# Tuning a nanobody against a bacterial YopX family protein

Target, a bacterial YopX family protein or one domain of it: MRKIIFRAKKTADKEWVLGGYVQAIQTDKETGFNKDTHFVMENNGLANEVDPETVCQYTGLTDKNGRKIFEGDICDFSVFDYNGSDTKYKGVVVYTGSRFMLWKSEKSEYYGSDGGFDLDWVVGQDDEFEIIGNIFYNPELIGD

Starting nanobody: EVQLVESGGGLVQAGGSLRLSCVASGITRPPFLMAWYRQPPGNERDWVATIILPAKQYADSVKGRFTVSRDNAKNTLYLQMNSLEPEDTATYYCWDSYNGIWGQGTLVTVSS

The predicted pose of the binder on its target:
């Protein structure tokens, strides 16, 4: 079982925090509307309200340098065929409801190798898999 | 239960514009990646545009004409389509990476 770790930006100071992720639903007593509040709990028990748009799960996998791979990481990788030829890609780690994938967005099929790859499979067949940035600091690496 | 509902499709003349919307309900946290796909009549579903906050990606056939955007406060994904061409005729689908789900689609017909 992978270690359950999240990272996210704190709303108070915009600094990153690591820990367990908790979503709390609160009802605003004046309006009756529900409000989702998101927290990351540090090991010392400190609960930090975080921006939900920045919540990143640890995938349980590491790159060639032993760095932990998180949602939102931008990675260089290769996919090898049986002839020993590789195709090089740049992709973003995303969670898709049941699995982590690498989104390369170049083609056609919405789940297949042309639109994205299963992360576990890619890391298993590419020992040069490398984190090169993330979507928060390095959006230019993946944007048009 | 998570649902995606597309709207804004219709009949438009070539050179015209439409704005598509995709409203998400029942989500627990905003997904990192949302996308638009389209299925032309009698063809496979093709990728159109992706938004991975803050980055945007576009299929070559729509670059410069289409703009994807997102309002997280309203849980709504948009596709602004300008300079429409008859080959843009398709059913347009919204996709949410986190839940791995599609909307029901909205038909866009571009007449020459």
């Amino acid at each position: 079982m992978r270690k359950i770790i999240f990272r996210a930006k704190k709303t108070a100071d915009k600094e990153w925090v690591l820990g367990g992720y908790v979503q709390a639903i609160q009802t605003d007593k004046e309006t009756g509307f529900n409000k989702d509040t998101h927290f990351v709990m540090e090991n010392n028990g400190l609960a930090n309200e975080v921006d939900p748009e920045t919540v990143c799960q640890y995938t349980g996998l590491t790159d060639k340098n032993g760095r932990k791979i998180f949602e939102g990481d931008i990675c260089d990788f290769s996919v090898f065929d049986y002839n020993g030829s590789d195709t090089k890609y740049k992709g973003v780690v995303v969670y898709t409801g049941s699995r982590f994938m690498l989104w390369k967005s170049e083609k056609s099929e919405y789940y297949g190798s042309d639109g994205g790859f299963d992360l576990d499979w890619v890391v298993g067949q590419d020992d040069e898999f490398e984190i090169i940035g993330n979507i928060f600091y390095n959006p230019e690496l993946i944007g048009d | 239960e998570v649902q995606l509902v597309e709207s804004g499709g219709g009949l438009v003349q070539a050179g015209g514009s439409l704005r598509l919307s995709c409203v998400a309900s029942g989500i627990t946290r905003p997904p990192f990646l949302m996308a638009w796909y389209r299925q032309p009549p009698g063809n496979e579903r093709d990728w159109v545009a992706t938004i991975i906050l803050p980055a945007k990606q576009y299929a070559d056939s729509v670059k410069g004409r289409f703009t994807v955007s997102r309002d997280n406060a309203k849980n709504t994904l948009y596709l602004q389509m300008n300079s429409l061409e008859p080959e843009d005729t398709a059913t347009y689908y919204c996709w949410d990476s986190y839940n791995g789900i599609w909307g029901q689609g909205t038909l866009v017909t571009v007449s020459s």

The site centred on the target's strand residues Val92, Val94 and Trp103. Around them lay the hydrophobic Ile135, Phe136, Pro139 and Ile142, the acidic Glu53 and Glu71, and a turn at Tyr95 to Gly97. The nanobody met this surface with its three CDR loops and some framework.

Every structure and binding change here came from a computational model, not from measurement. Numbering is sequential along each chain rather than by an antibody scheme. Replacements were always in the nanobody, and each step was built on and compared with the running best.

## 1. G100D

Gly100, in CDR3, grazed the target's Thr96. With aspartate there, predicted affinity rose, and the variant became the running best. Asp100 also only grazed Thr96, and the nanobody's Arg29 lost a hydrogen bond to the target's Val55 backbone, so the contacts did not explain the gain.

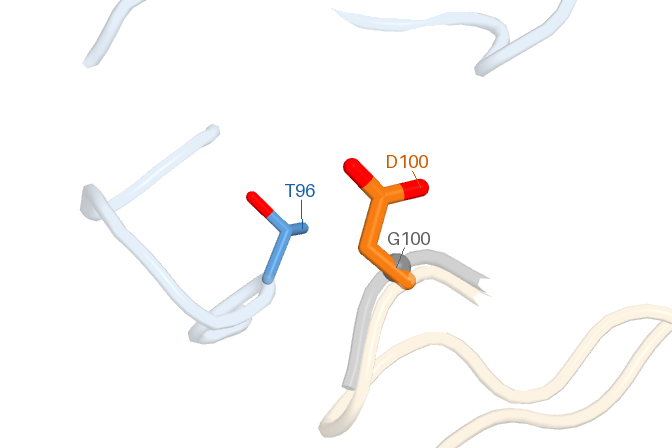
G100D beside the target's Thr96, with the old side chain gray, the new one orange and target residues blue. Dashes in these pictures mark polar contacts in a single prediction; some don't hold up in repeat predictions, and the text doesn't count them.

## 2. L33V/I52R

Leu33 in CDR1 rested on the target's Val94 and Trp103, and Ile52 in CDR2 on Val92, Ile135 and Ile142. Predicted binding was far weaker, and the model found no reliable pose. Shortening one hydrophobic side chain and charging another probably suited this greasy surface poorly, though their effects could not be separated.

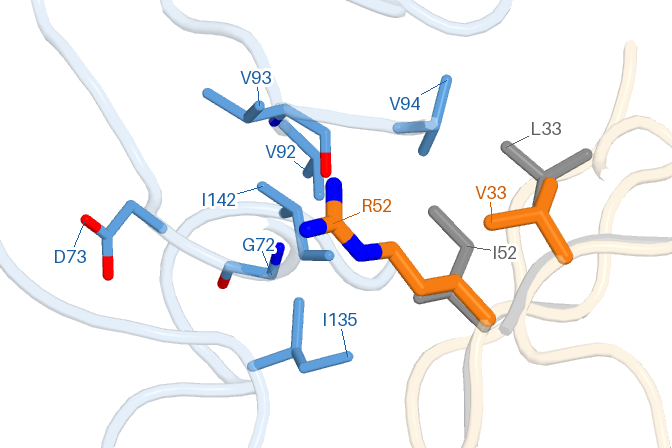
L33V/I52R overlaid on the earlier pose, near target Val92, Val94, Ile135 and Ile142.

## 3. R29T

Arg29 in CDR1 lay against the target's Val55 and formed a salt bridge with Glu71. The threonine variant was much less likely to bind, by the model, and could not be placed with confidence. Short and neutral, threonine presumably could not replace that charge pairing.

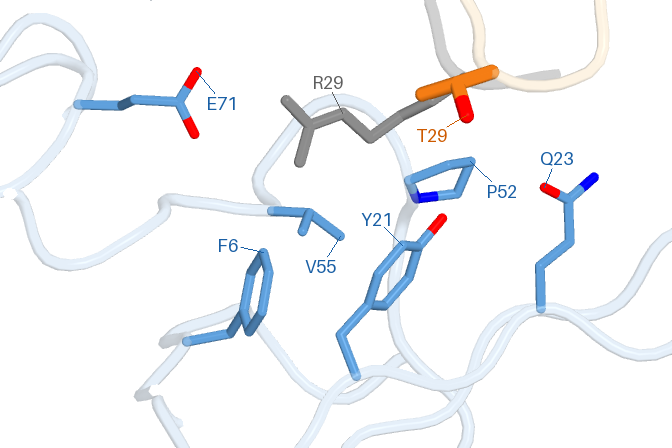
R29T superimposed on the earlier pose, near target Tyr21, Val55 and Glu71.

## 4. L53D

Leu53 in CDR2 brushed the target's Glu53 and Ile135. Predicted affinity fell sharply, and no dependable pose emerged. A carboxylate here may have been repelled by the target's Glu53.

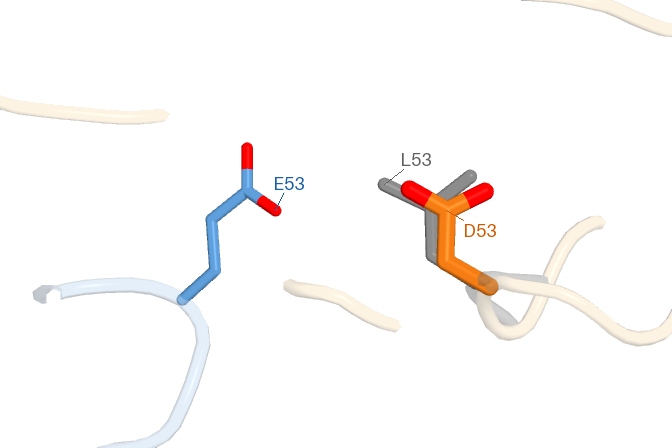
L53D overlaid on the earlier pose, beside target Glu53.

## 5. I27R/L53G

Ile27 in CDR1 had no lasting target contact, while Leu53 skimmed the target's Glu53 and Ile135. The pair outperformed the running best in silico and was carried forward.

Arg27 lightly touched the target's Gln23 and Asp36, and Gly53 grazed Phe136. Elsewhere, the nanobody's Tyr37 gained packing on Tyr111 and a hydrogen bond to the Gly112 backbone, and its Pro54 reached Ile135, although a few other contacts lapsed. Glycine may have let CDR2 settle differently, but this step alone could not assign credit.

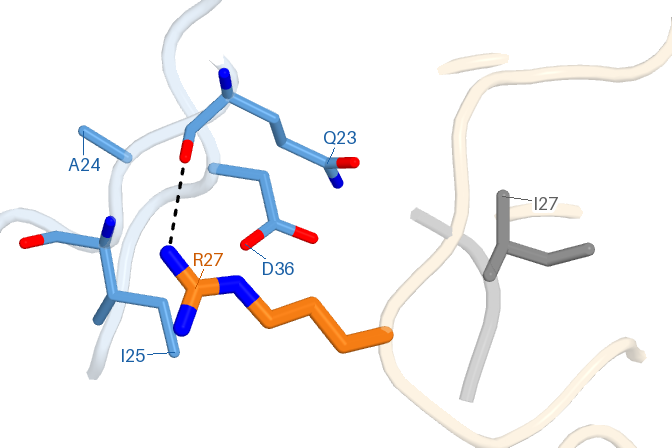
I27R near target Gln23 and Asp36, with the old binder laid onto the new pose.

## 6. L33T/S97N

Leu33 contacted the target's Val94 and Trp103, and Ser97 in CDR3 made a backbone hydrogen bond with the target's Gly97. The variant underperformed badly in silico. The pose shifted, Thr33 kept only a faint touch on Val94, and Asn97 bonded to the target's Tyr95 backbone instead. Reduced hydrophobic cover at position 33 was plausibly part of the cost.

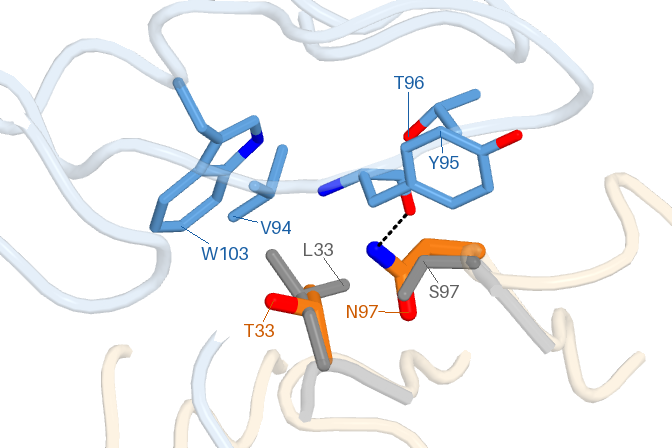
L33T/S97N with target Val94, Tyr95, Thr96 and Trp103.

## 7. I52A

In the running best, Ile52 now sat against the target's Val92 and Trp103. Trimming it to alanine made predicted binding much weaker. Ala52 only grazed Ile135 and Ile142, and the nanobody's Tyr37 lost its hold on Tyr111 and Gly112. A methyl group was probably too small to fill this hydrophobic space.

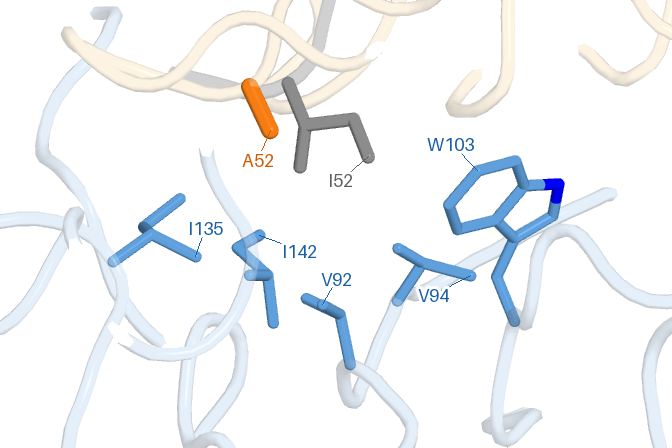
I52A among target Val92, Val94, Trp103, Ile135 and Ile142.

## 8. S97H

Ser97 paired through its backbone with the target's Gly97. Predicted affinity fell with histidine. His97 packed on the target's Val94 and bonded to the Tyr95 backbone, but the nanobody's Leu33 lost Val94. The larger side chain may have displaced an existing contact rather than adding one.

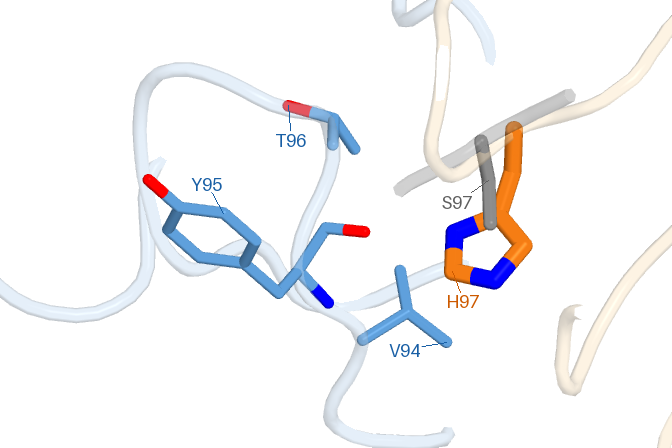
S97H beside target Val94, Tyr95 and Thr96.

## 9. R27I

Arg27 lay loosely against the target's Gln23 and Asp36. Restoring isoleucine left predicted binding about the same, and the running best kept arginine. Ile27 made no stable contact, which pointed to L53G as the useful part of step 5. The nanobody's Ser97 also lost its backbone bond to Gly97, suggesting that this bond alone was not decisive.

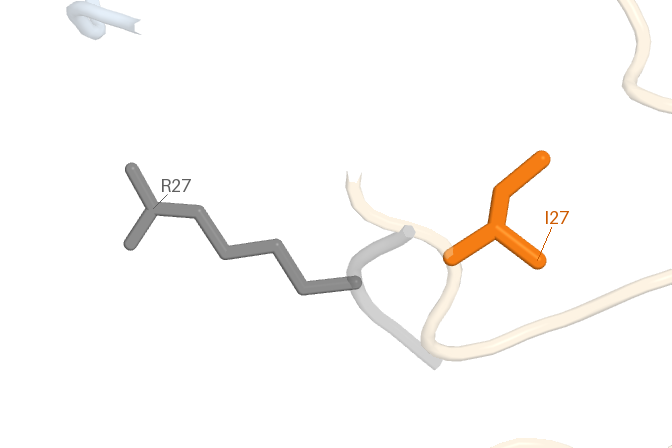
R27I, with the old binder laid onto the new pose and no target residue close enough to draw.

## 10. R27V/G53N

Arg27 skimmed the target's Gln23 and Asp36, and Gly53 its Phe136. By the model, this variant was less likely to bind. Val27 found no steady partner, Asn53 brushed the target's Glu53 and Ile135, and the nanobody's Pro54 came off Ile135 and Phe136. Given step 9, asparagine was the likelier cause: leucine, aspartate and asparagine may all have hindered a fit that glycine allowed.

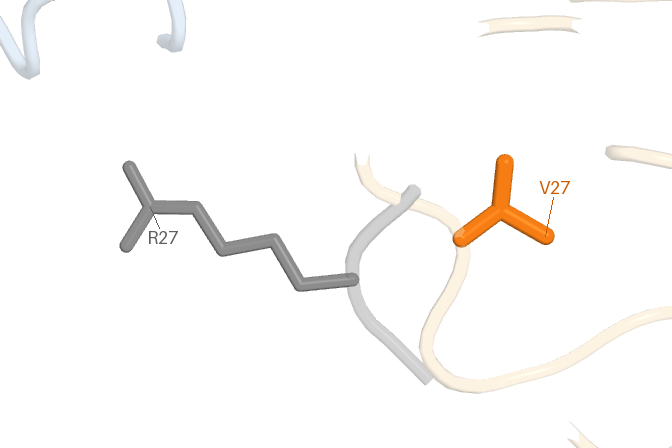
R27V, with the old binder laid onto the new pose and no target residue within drawing range.

## 11. W95Q

Trp95 in CDR3 spanned the target's Thr96, Trp103, Gly112 and Ser113. With glutamine, predicted affinity dropped steeply. Gln95 held no persistent contact, and the nanobody's Ile52 lost Trp103. A flexible amide apparently could not stand in for the broad indole ring.

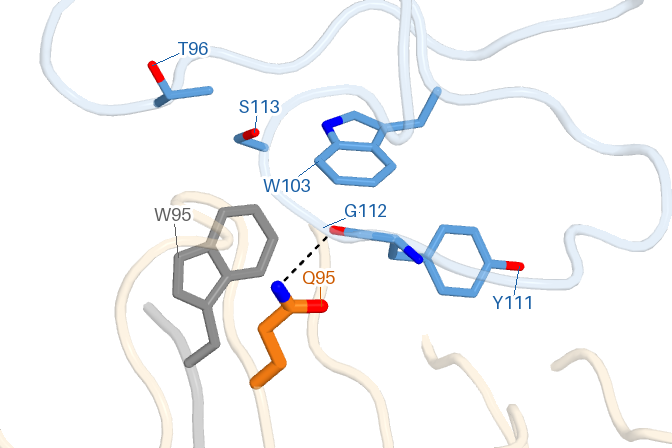
W95Q amid target Thr96, Trp103, Gly112 and Ser113.

## 12. T50K/S97Q

Thr50 in CDR2 leaned on the target's Trp103, and Ser97 bonded to Gly97. Predicted binding became far weaker. Lys50 merely brushed Trp103 and nearby loop residues. Gln97 packed on Val94 and Trp103, while the nanobody's Leu33 lost Val94, echoing step 8. Either longer side chain could have crowded this patch.

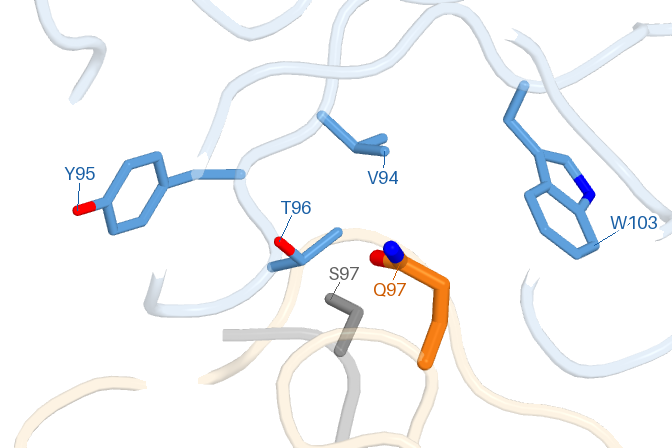
S97Q near target Val94, Tyr95, Thr96 and Trp103.

## 13. R29Y/F32W

Arg29 touched the target's Tyr21 and Val55 and paired with Glu71. Phe32, also in CDR1, nestled against Gly72, Val94, Ile135 and Phe136. In silico, the variant underperformed by a wide margin. Tyr29 made no lasting contact, while Trp32 stayed well packed and bonded to the target's Glu53 backbone, but left Val94. Losing the salt bridge was a likely contributor, as in step 3, though tryptophan's own effect remained unknown.

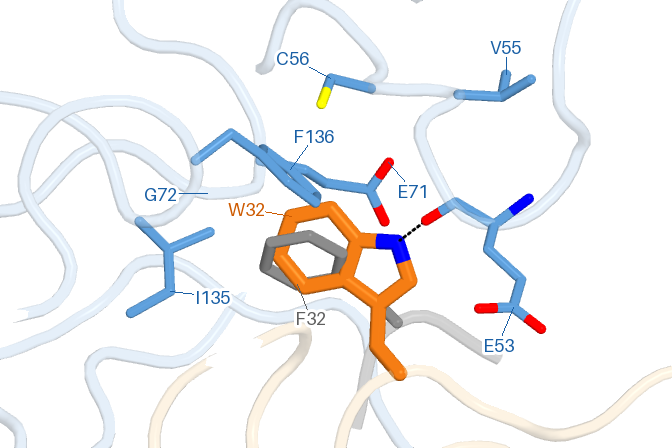
F32W among target Glu53, Glu71, Gly72, Ile135 and Phe136.

## 14. T50R/P54F

Thr50 contacted the target's Trp103, and Pro54 in CDR2 fitted against Ile135, Phe136 and Pro139. Predicted affinity declined. Arg50 still packed on Trp103, but Phe54 only grazed proline's three partners. Proline's compact ring may have suited that surface better, although arginine could have shared the blame.

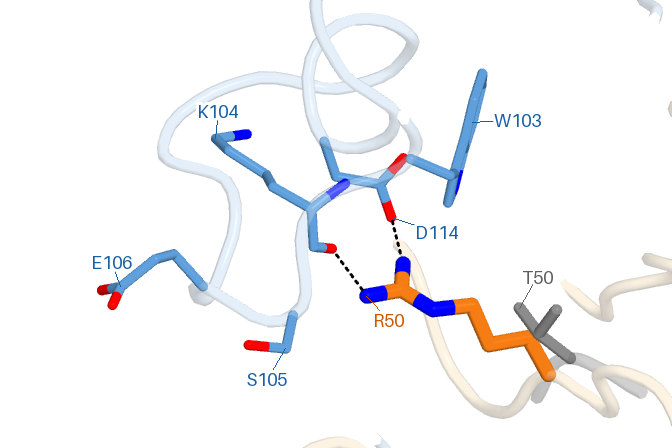
T50R near target Trp103, Lys104, Ser105 and Glu106.

## 15. L33Y/Y98L

Leu33 bridged the target's Val94 and Trp103. Tyr98 in CDR3 lay on the target's Tyr95 and made a backbone bond with Gly97. The model rated the variant far less likely to bind. Tyr33 kept only Trp103, which the nanobody's Thr50 and Ile52 both lost, and Leu98 kept Tyr95 without the bond. Tyrosine may have been too bulky at position 33, but neither replacement was tested alone.

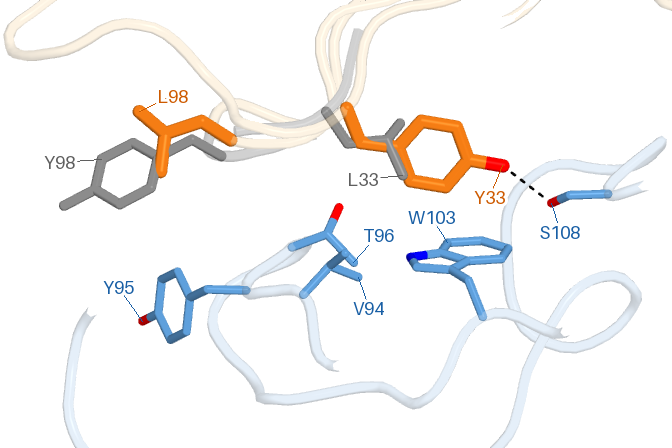
L33Y/Y98L with target Val94, Tyr95 and Trp103.

## 16. T50W/W95K

Thr50 and Trp95 both touched the target's Trp103, with Trp95 also covering Thr96, Gly112 and Ser113. Predicted binding was much weaker. Trp50 packed on Trp103, but Lys95 found no stable partner, and the nanobody's Tyr37 lost Tyr111 and Gly112. As in step 11, removing the ring at position 95 probably mattered.

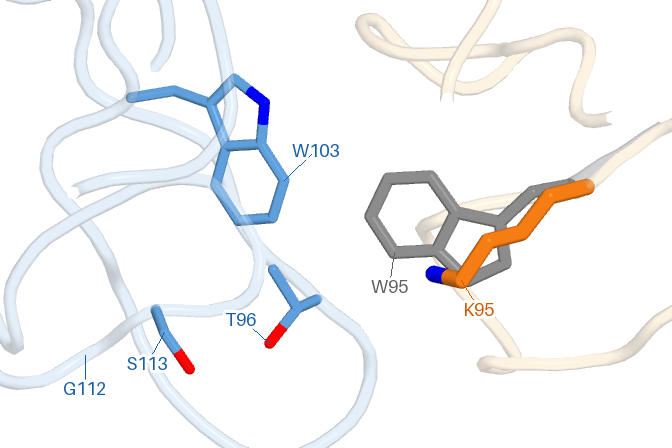
W95K amid target Thr96, Trp103, Gly112 and Ser113.

## What this target wants

The best design came from step 5 and carried I27R/L53G/G100D. Its predicted binding was far stronger than the starting nanobody's, with moderate confidence in the modelled interface.

Final nanobody: EVQLVESGGGLVQAGGSLRLSCVASGRTRPPFLMAWYRQPPGNERDWVATIIGPAKQYADSVKGRFTVSRDNAKNTLYLQMNSLEPEDTATYYCWDSYNDIWGQGTLVTVSS

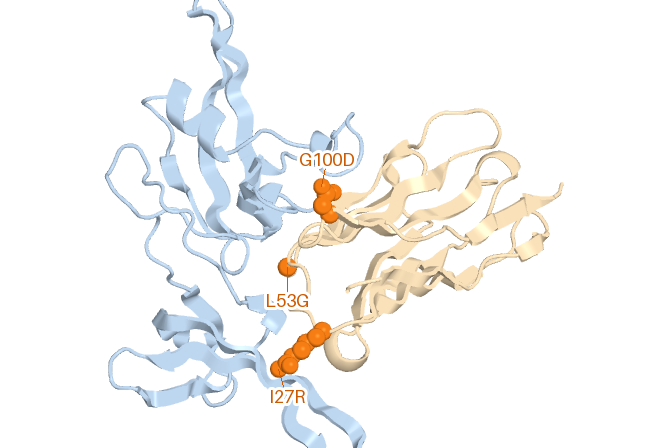
The final complex, with the target pale blue, the nanobody pale orange and side chains that differ from the start as orange spheres.

The predictions favored three nanobody anchors, each supported by a single replacement: the long, positive Arg29 for the target's Glu71, the hydrophobic Ile52 for Val92 and Trp103, and the broad aromatic Trp95 for Trp103 and its surroundings. The nanobody's Phe32, Leu33, Thr50, Pro54 and Tyr98 completed the packing, though they were only changed in pairs.

The model also preferred glycine at nanobody position 53, a small serine at 97 and, for unclear reasons, aspartate at 100. Position 27 accepted arginine or isoleucine. The predictions argued against an acid near the target's Glu53, against shrinking the anchors or making the hydrophobic ones polar, and against extra bulk around Val94 and Trp103.